A nanobody against a glucose-subfamily PTS IIA component

How does a binder cover a surface where oily and polar groups lie side by side? The site considered here mixes valines, a methionine and a phenylalanine with histidines, serines and a glutamate. Burying hydrocarbon is generally favorable, but a polar group taken out of water needs a new partner.

The target was the IIA component of a glucose-subfamily phosphotransferase system (PTS) from Erysipelotrichaceae, possibly a single domain of it, and the binder was a nanobody. All structures and outcomes here were computed rather than measured, so experiments might tell a different story.

The target sequence: MKLMFKNLFKPKPVDFAAPFKGRIMTLDEVPDPVFSSKSMGDGFALEMLEGKVLSPVSGKIVAVFPTGHAIGIKADDRNEYLIHLGLDTVNFKGEGFAVHVVLDQRVNPGDPLVDVDLEFFKKHKVSMVCPILVVNANSRKIRLLKEGVVQSQEKDFLAITA

The starting nanobody: EVQLVESGGRLVRTGGSLRLSCAASGFIDSIGVVGWFRQAPGKEREVVAAIFWNYDITWHADFVKGRFTISRDNAKNTVYLQMNSLKPEDTAVYYCAAGRLDALSTKAKDYDYWGQGTQVTVSS

Structure prediction before any mutation:
Amino acid sequence: MKLMFKNLFKPKPVDFAAPFKGRIMTLDEVPDPVFSSKSMGDGFALEMLEGKVLSPVSGKIVAVFPTGHAIGIKADDRNEYLIHLGLDTVNFKGEGFAVHVVLDQRVNPGDPLVDVDLEFFKKHKVSMVCPILVVNANSRKIRLLKEGVVQSQEKDFLAITA
Amino acid sequence: EVQLVESGGRLVRTGGSLRLSCAASGFIDSIGVVGWFRQAPGKEREVVAAIFWNYDITWHADFVKGRFTISRDNAKNTVYLQMNSLKPEDTAVYYCAAGRLDALSTKAKDYDYWGQGTQVTVSS
């Protein structure tokens, strides 16, 4: 059923600040079935426009992949995020990424996570569409409250609802 | 290298449950991902589920979603497949496989090490 007063019933935003300047995409738009199938979790993606990746949440680093292409964070609100930098970027074995965090490190919004050499990946014609998954979403749904470009650390564009 | 040994396959009734185990040994520090595959007679091997060795991040094929759950116990170097609500079409040899890349993959060619398989038979 469509809601007659959609603007009056918008879901409450989750405490999440954009980790970098990027163009919002739905997970369905990601050209990789590992992500677009949502089997790893619901989420969205950001097409990276700037390569400084900052923490979107207050929480703890729970995964640092050896190649630096993905970072896992358990937020203080208990949502667990996986930030995957680009598509197929694991194949570069860490080149193009400078990781600033370690496993179990506490972070706050704006703390540096990874510097991404966007010119390196553009030169190699690699997609820098970055899936951002809620790996413990279960039956909850991700809802994007905005279209277009978000600025680094911009808030109030993401909700996670039952 | 890495050795993988599956166990737990047997005959069960439709609607029943099984837990398969995959024990890893050898150079296990090289493992990035573990997957369960299955092969029914006359069919190609297909991926069932996958999990990162060092993180509780999983993938499940749509045809088992909600019924099967992959998990791990790194204290025992073991990956499990909990299989609930079993159907006759789940009858197959189930294989554990391990890959070195830190990427989940649905393709058998991306897995470097394979177990010998364990037979699961689901009767009417």

Residues are numbered sequentially along each chain, without an antibody numbering scheme.

The first variant put alanine in place of Thr58, in the nanobody's CDR2. The starting design could not be placed reliably on the target, so the threonine's contacts were unknown. The predicted verdict was beneficial, and this variant became the current lead. Ala58 only grazed the target's Ser39 and Met40, so direct contacts did little to explain the gain. Perhaps a smaller side chain let its neighbors settle.

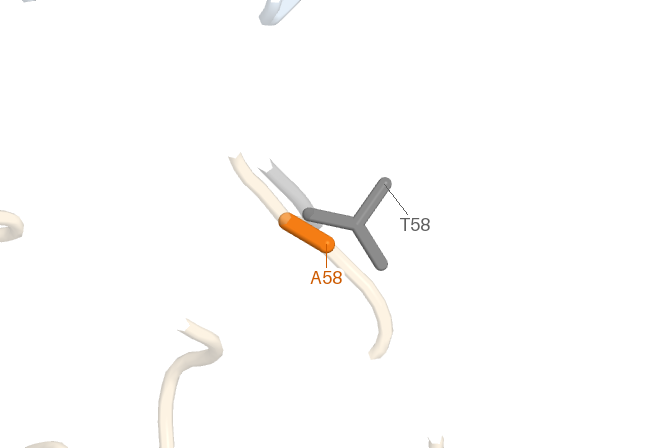
Alanine (orange) in place of Thr58 (gray), with no target residue near enough to appear in the blue used for the target. Each close-up shows one of several predicted models, with close polar atoms joined by dashes; a bond that most other predictions lack is treated as absent in the text.

Next came aspartate in place of Leu104, a CDR3 residue that rested against the target's Met40. In silico, this looked like a severe downgrade. No convincing bound arrangement remained, plausibly because a charged group is costly to bury against methionine.

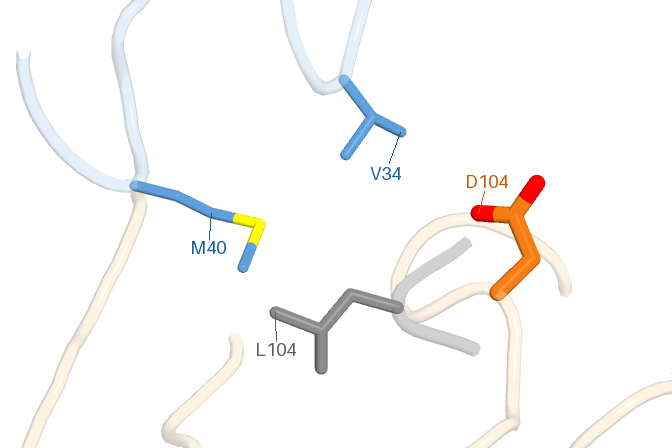
Aspartate in place of Leu104, with target Val34 and Met40.

In CDR2, methionine in place of Phe52 changed a ring that lay against the target's Phe65. This left the predicted hold far looser than the current lead's. The nanobody lost its defined position, suggesting that a flexible chain could not stand in for the flat ring.

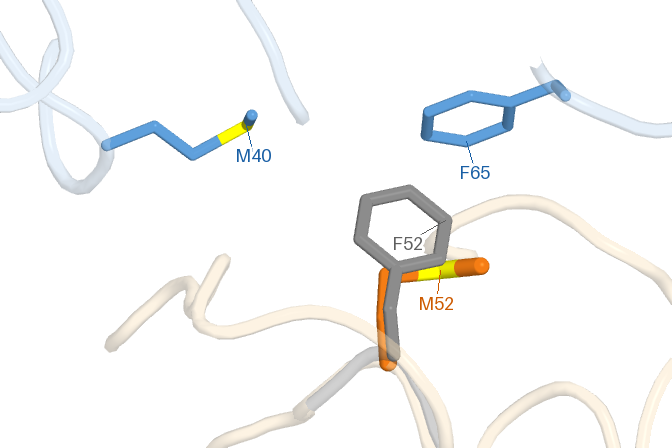
Methionine in place of Phe52, with target Met40 and Phe65.

Tryptophan in place of Phe52 enlarged that same partner of target Phe65. Given this mutation, the model expected greatly diminished binding. Again there was no dependable placement. Aromatic character alone apparently did not suffice, and both substitutions pointed to a space suited to phenylalanine's size and shape.

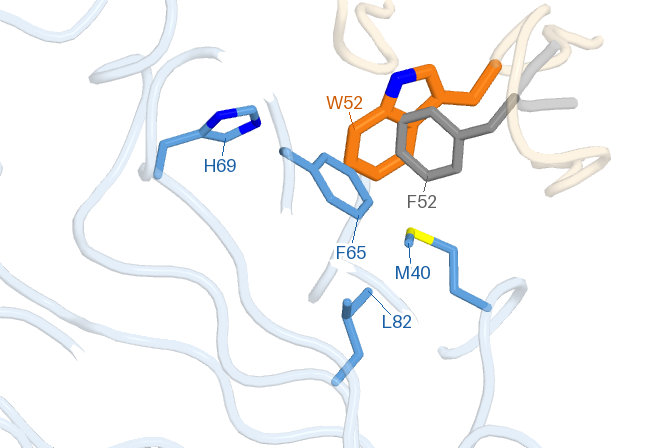
Tryptophan in place of Phe52, with target Met40, Phe65, His69 and Leu82.

Phenylalanine in place of Leu101 altered a CDR3 contact with the target's Val90. Carrying it, the modelled complex appeared less stable than the current lead. The ring may have been too bulky or rigid, though the geometry was too uncertain to show that.

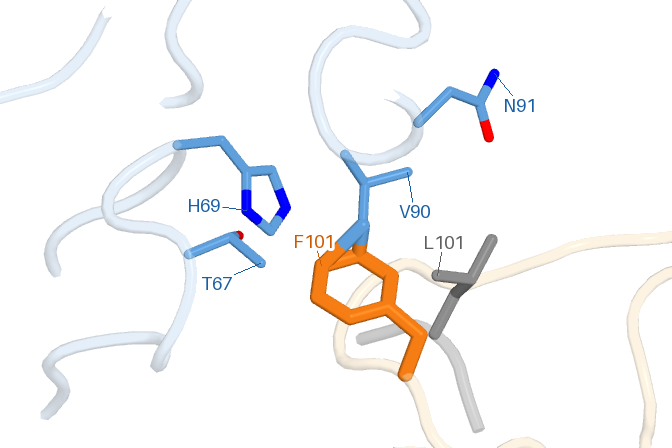
Phenylalanine in place of Leu101, with target Thr67, His69, Val90 and Asn91.

Two residues along, aspartate in place of Ala103 changed another side chain touching target Val90. The computed verdict was strongly beneficial, and the mutation joined Ala58 in the current lead. Asp103 kept the Val90 contact, lay against the target's His84, and hydrogen-bonded to both His69 and His84. Histidines can donate hydrogen bonds to a carboxylate, so this pair probably repaid the cost of taking aspartate out of water.

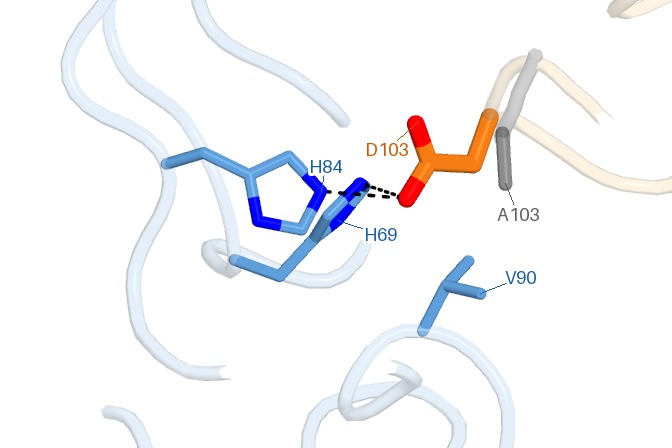
Aspartate in place of Ala103, with target His69, His84 and Val90.

Valine in place of Asp103 then exchanged the histidines' partner for a branched hydrocarbon. Checked computationally, it looked like a major step down. The complex no longer had a trustworthy geometry. Valine might seem a natural neighbor for target Val90, but it cannot accept hydrogen bonds, which likely mattered more.

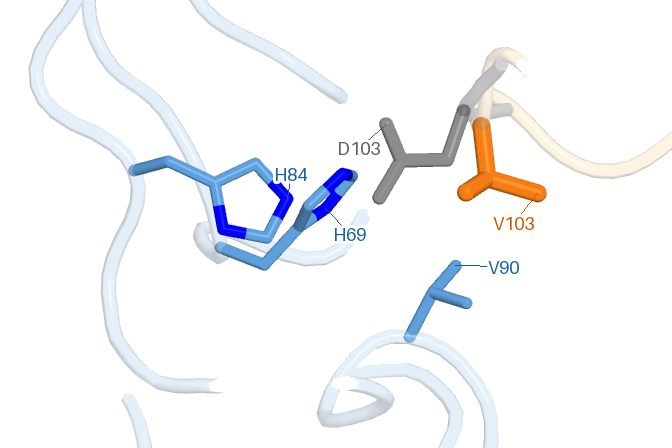
Valine in place of Asp103, with target His69, His84 and Val90.

Back in CDR2 came proline in place of Tyr55. The tyrosine touched the target's Ala63 and Phe65 and hydrogen-bonded to the backbone of Val64. The mutation left the modelled grip looser than the current lead's. Proline retained only the Phe65 contact, presumably because it lacked the reach and the hydroxyl for the others.

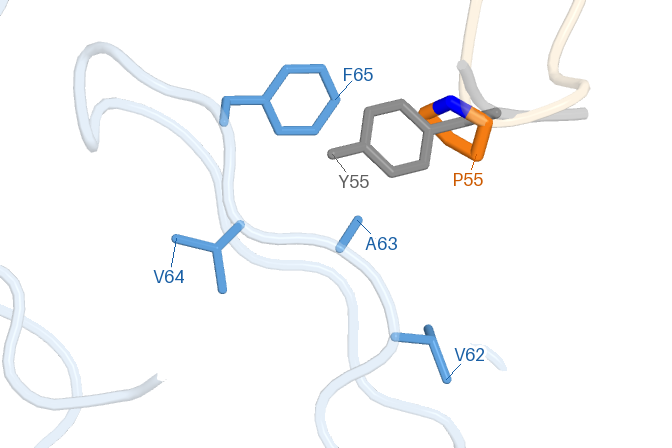
Proline in place of Tyr55, with target Val62, Ala63, Val64 and Phe65.

Isoleucine in place of Leu104 moved a branch within the side chain that met target Met40. Here the model expected much improved binding, and Ile104 was carried forward with Ala58 and Asp103. It reached the target's Val34 as well as Met40. Elsewhere, the nanobody's Tyr55 traded its hydrogen bond to the Val64 backbone for one to target Glu80, and gained contact with Leu82. Since leucine and isoleucine are isomers, the benefit probably came from shape, perhaps helped by that wider adjustment.

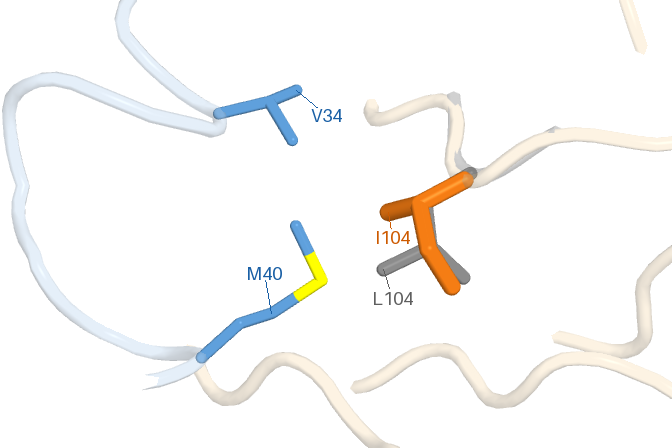
Isoleucine in place of Leu104, with target Val34 and Met40.

Phenylalanine in place of Tyr55 removed the hydroxyl bonded to target Glu80, from a ring that now met Ala63, Phe65 and Leu82. With this change, the predicted complex appeared less stable than the current lead. The ring still touched Ala63 and Phe65, but the Glu80 bond and the Leu82 contact were gone. The hydroxyl therefore seemed to contribute, possibly also by positioning the ring.

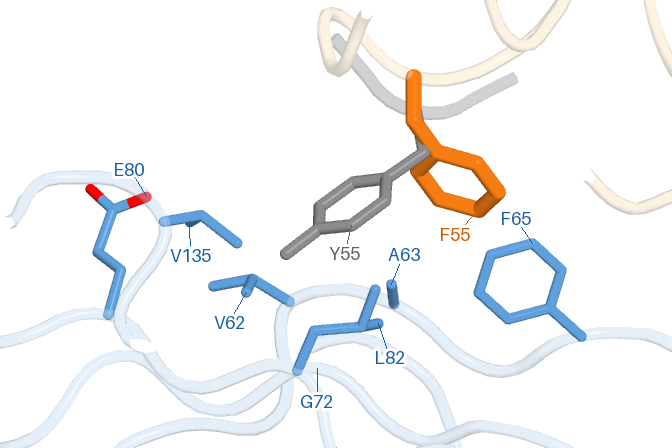
Phenylalanine in place of Tyr55, with target residues including Ala63, Phe65, Glu80 and Leu82.

In CDR3, leucine went in place of Asp102, which lay against the target's Phe65 and used its own backbone to hydrogen-bond to target His69. The prediction came back detrimental. Leucine preserved the backbone bond but touched the target's Pro66 instead of Phe65. Extra hydrocarbon apparently did not make up for the fit or polarity of aspartate.

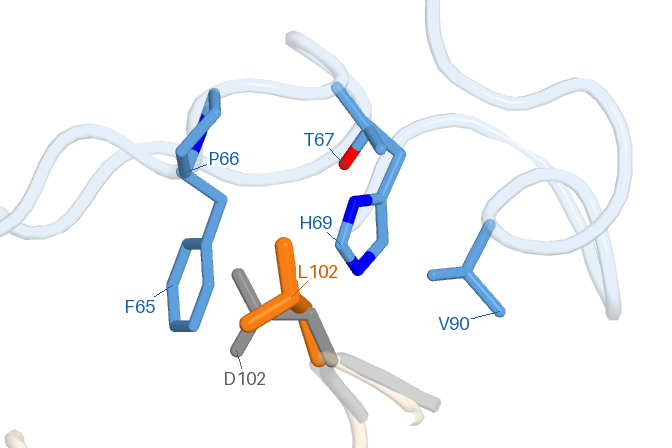
Leucine in place of Asp102, with target residues including Phe65, Pro66 and His69.

Valine in place of Asp102 started from those same contacts with target Phe65 and His69. In the calculation, it looked like a large downgrade. Valine touched the target's Pro66, His69 and Val90, yet lost both the Phe65 contact and the backbone hydrogen bond. Branching close to the main chain may have shifted the loop, which would explain why it fared worse than leucine.

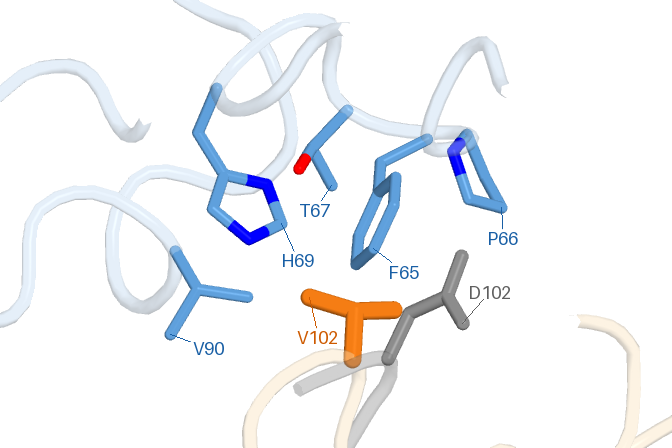
Valine in place of Asp102, with target residues including Phe65, Pro66, His69 and Val90.

Glutamate in place of Tyr55 revisited the residue that met target Ala63, Phe65, Leu82 and Glu80. It left the computed hold weaker than the current lead's. Of those partners, glutamate kept only Phe65, although the nanobody's Asp102 picked up target Pro66. Losing the ring's broad surface was a likely cost, and a negative charge near Glu80 may have added to it.

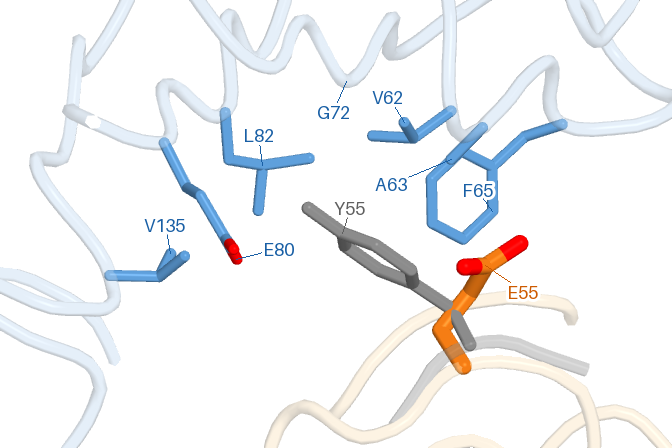
Glutamate in place of Tyr55, with target residues including Ala63, Phe65, Glu80 and Leu82.

Glutamine in place of Asp103 put a longer, neutral side chain where the carboxylate engaged target His69 and His84 and touched Val90. The model expected diminished binding. Glutamine stayed against Val90 and hydrogen-bonded to the target's Asp88, but left both histidines, while the nanobody's Ile104 lost target Met40. A hydrogen bond elsewhere seemed an inadequate substitute for the histidine pair.

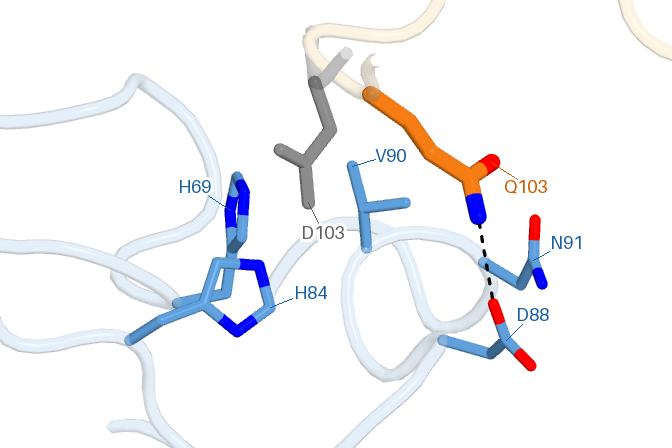
Glutamine in place of Asp103, with target residues including His69, His84, Asp88 and Val90.

Proline in place of Ala58 changed a residue that only brushed target Ser39 and Met40. Carrying proline, the modelled complex appeared about as stable as the current lead, and alanine was kept. Proline was similarly peripheral. The nanobody's Phe52 gained contact with target Met40, and its Trp59 gained a hydrogen bond to the backbone of target Val34, but these additions brought no clear net benefit.

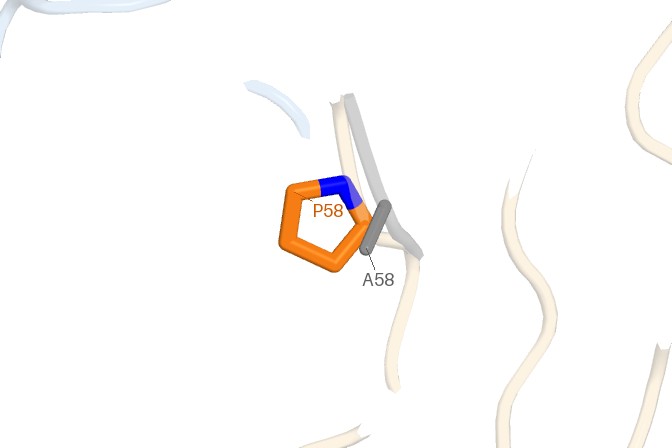
Proline in place of Ala58, with no target residue close enough to draw.

Isoleucine in place of Ala58 added bulk at that same fringe of target Ser39 and Met40. The predicted effect was detrimental. Isoleucine itself still scarcely reached them, but the nanobody's Tyr55 left target Glu80 and Leu82 and returned to the Val64 backbone, and its Ile57 lost Met40. Isoleucine and the original threonine both branch at the beta carbon, so that shape may have disturbed the neighboring CDR2 residues.

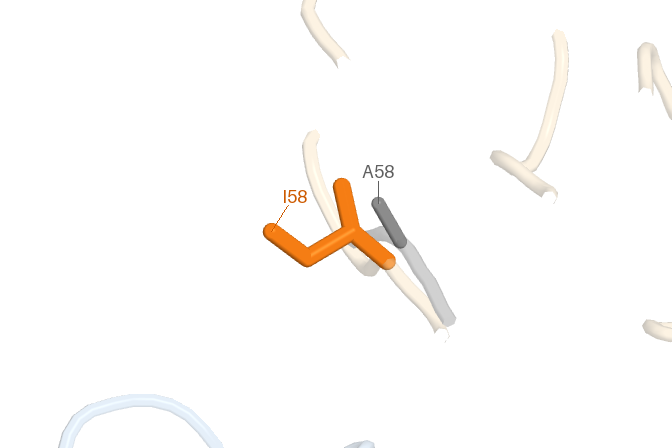
Isoleucine in place of Ala58, with no target residue close enough to draw.

The best design overall thus carried alanine in place of Thr58, aspartate in place of Ala103 and isoleucine in place of Leu104. It was predicted to bind far better than the start, with a confidently modelled interface.

Its sequence: EVQLVESGGRLVRTGGSLRLSCAASGFIDSIGVVGWFRQAPGKEREVVAAIFWNYDIAWHADFVKGRFTISRDNAKNTVYLQMNSLKPEDTAVYYCAAGRLDDISTKAKDYDYWGQGTQVTVSS

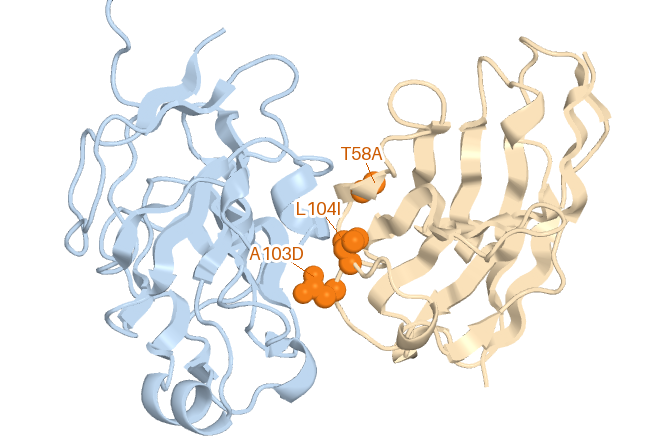
The whole final complex, with the target pale blue, the nanobody pale orange and the side chains that differ from the start as orange spheres.

What, then, did this target want? In CDR3, the predictions favored a short carboxylate at position 103, facing target His69 and His84, between hydrophobic contacts: Leu101 on target Val90, and Ile104 on target Val34 and Met40. They also preferred aspartate at 102, with its backbone bonded to His69.

In CDR2, they favored Phe52 against target Phe65, and Tyr55 with both its ring and its hydroxyl, the latter reaching target Glu80. Position 58 did best with alanine or proline. The nanobody's Ile57 met target Met40 and Val135, while its Trp59 covered Val34, Ser39 and Met40 and hydrogen-bonded to Ser37. Framework residues His60 and Lys65 also met target Ser39. Those positions, 57, 59, 60 and 65, were never varied, so their preferences remained open.

The predictions argued against beta-branching at 58, methionine or tryptophan at 52, losing the tyrosine at 55, phenylalanine at 101, aliphatic side chains at 102, giving up the carboxylate at 103, and a negative charge at 104. Overall, they favored hydrophobic side chains matched closely in shape to their patch, and polar groups placed where the target offered a partner.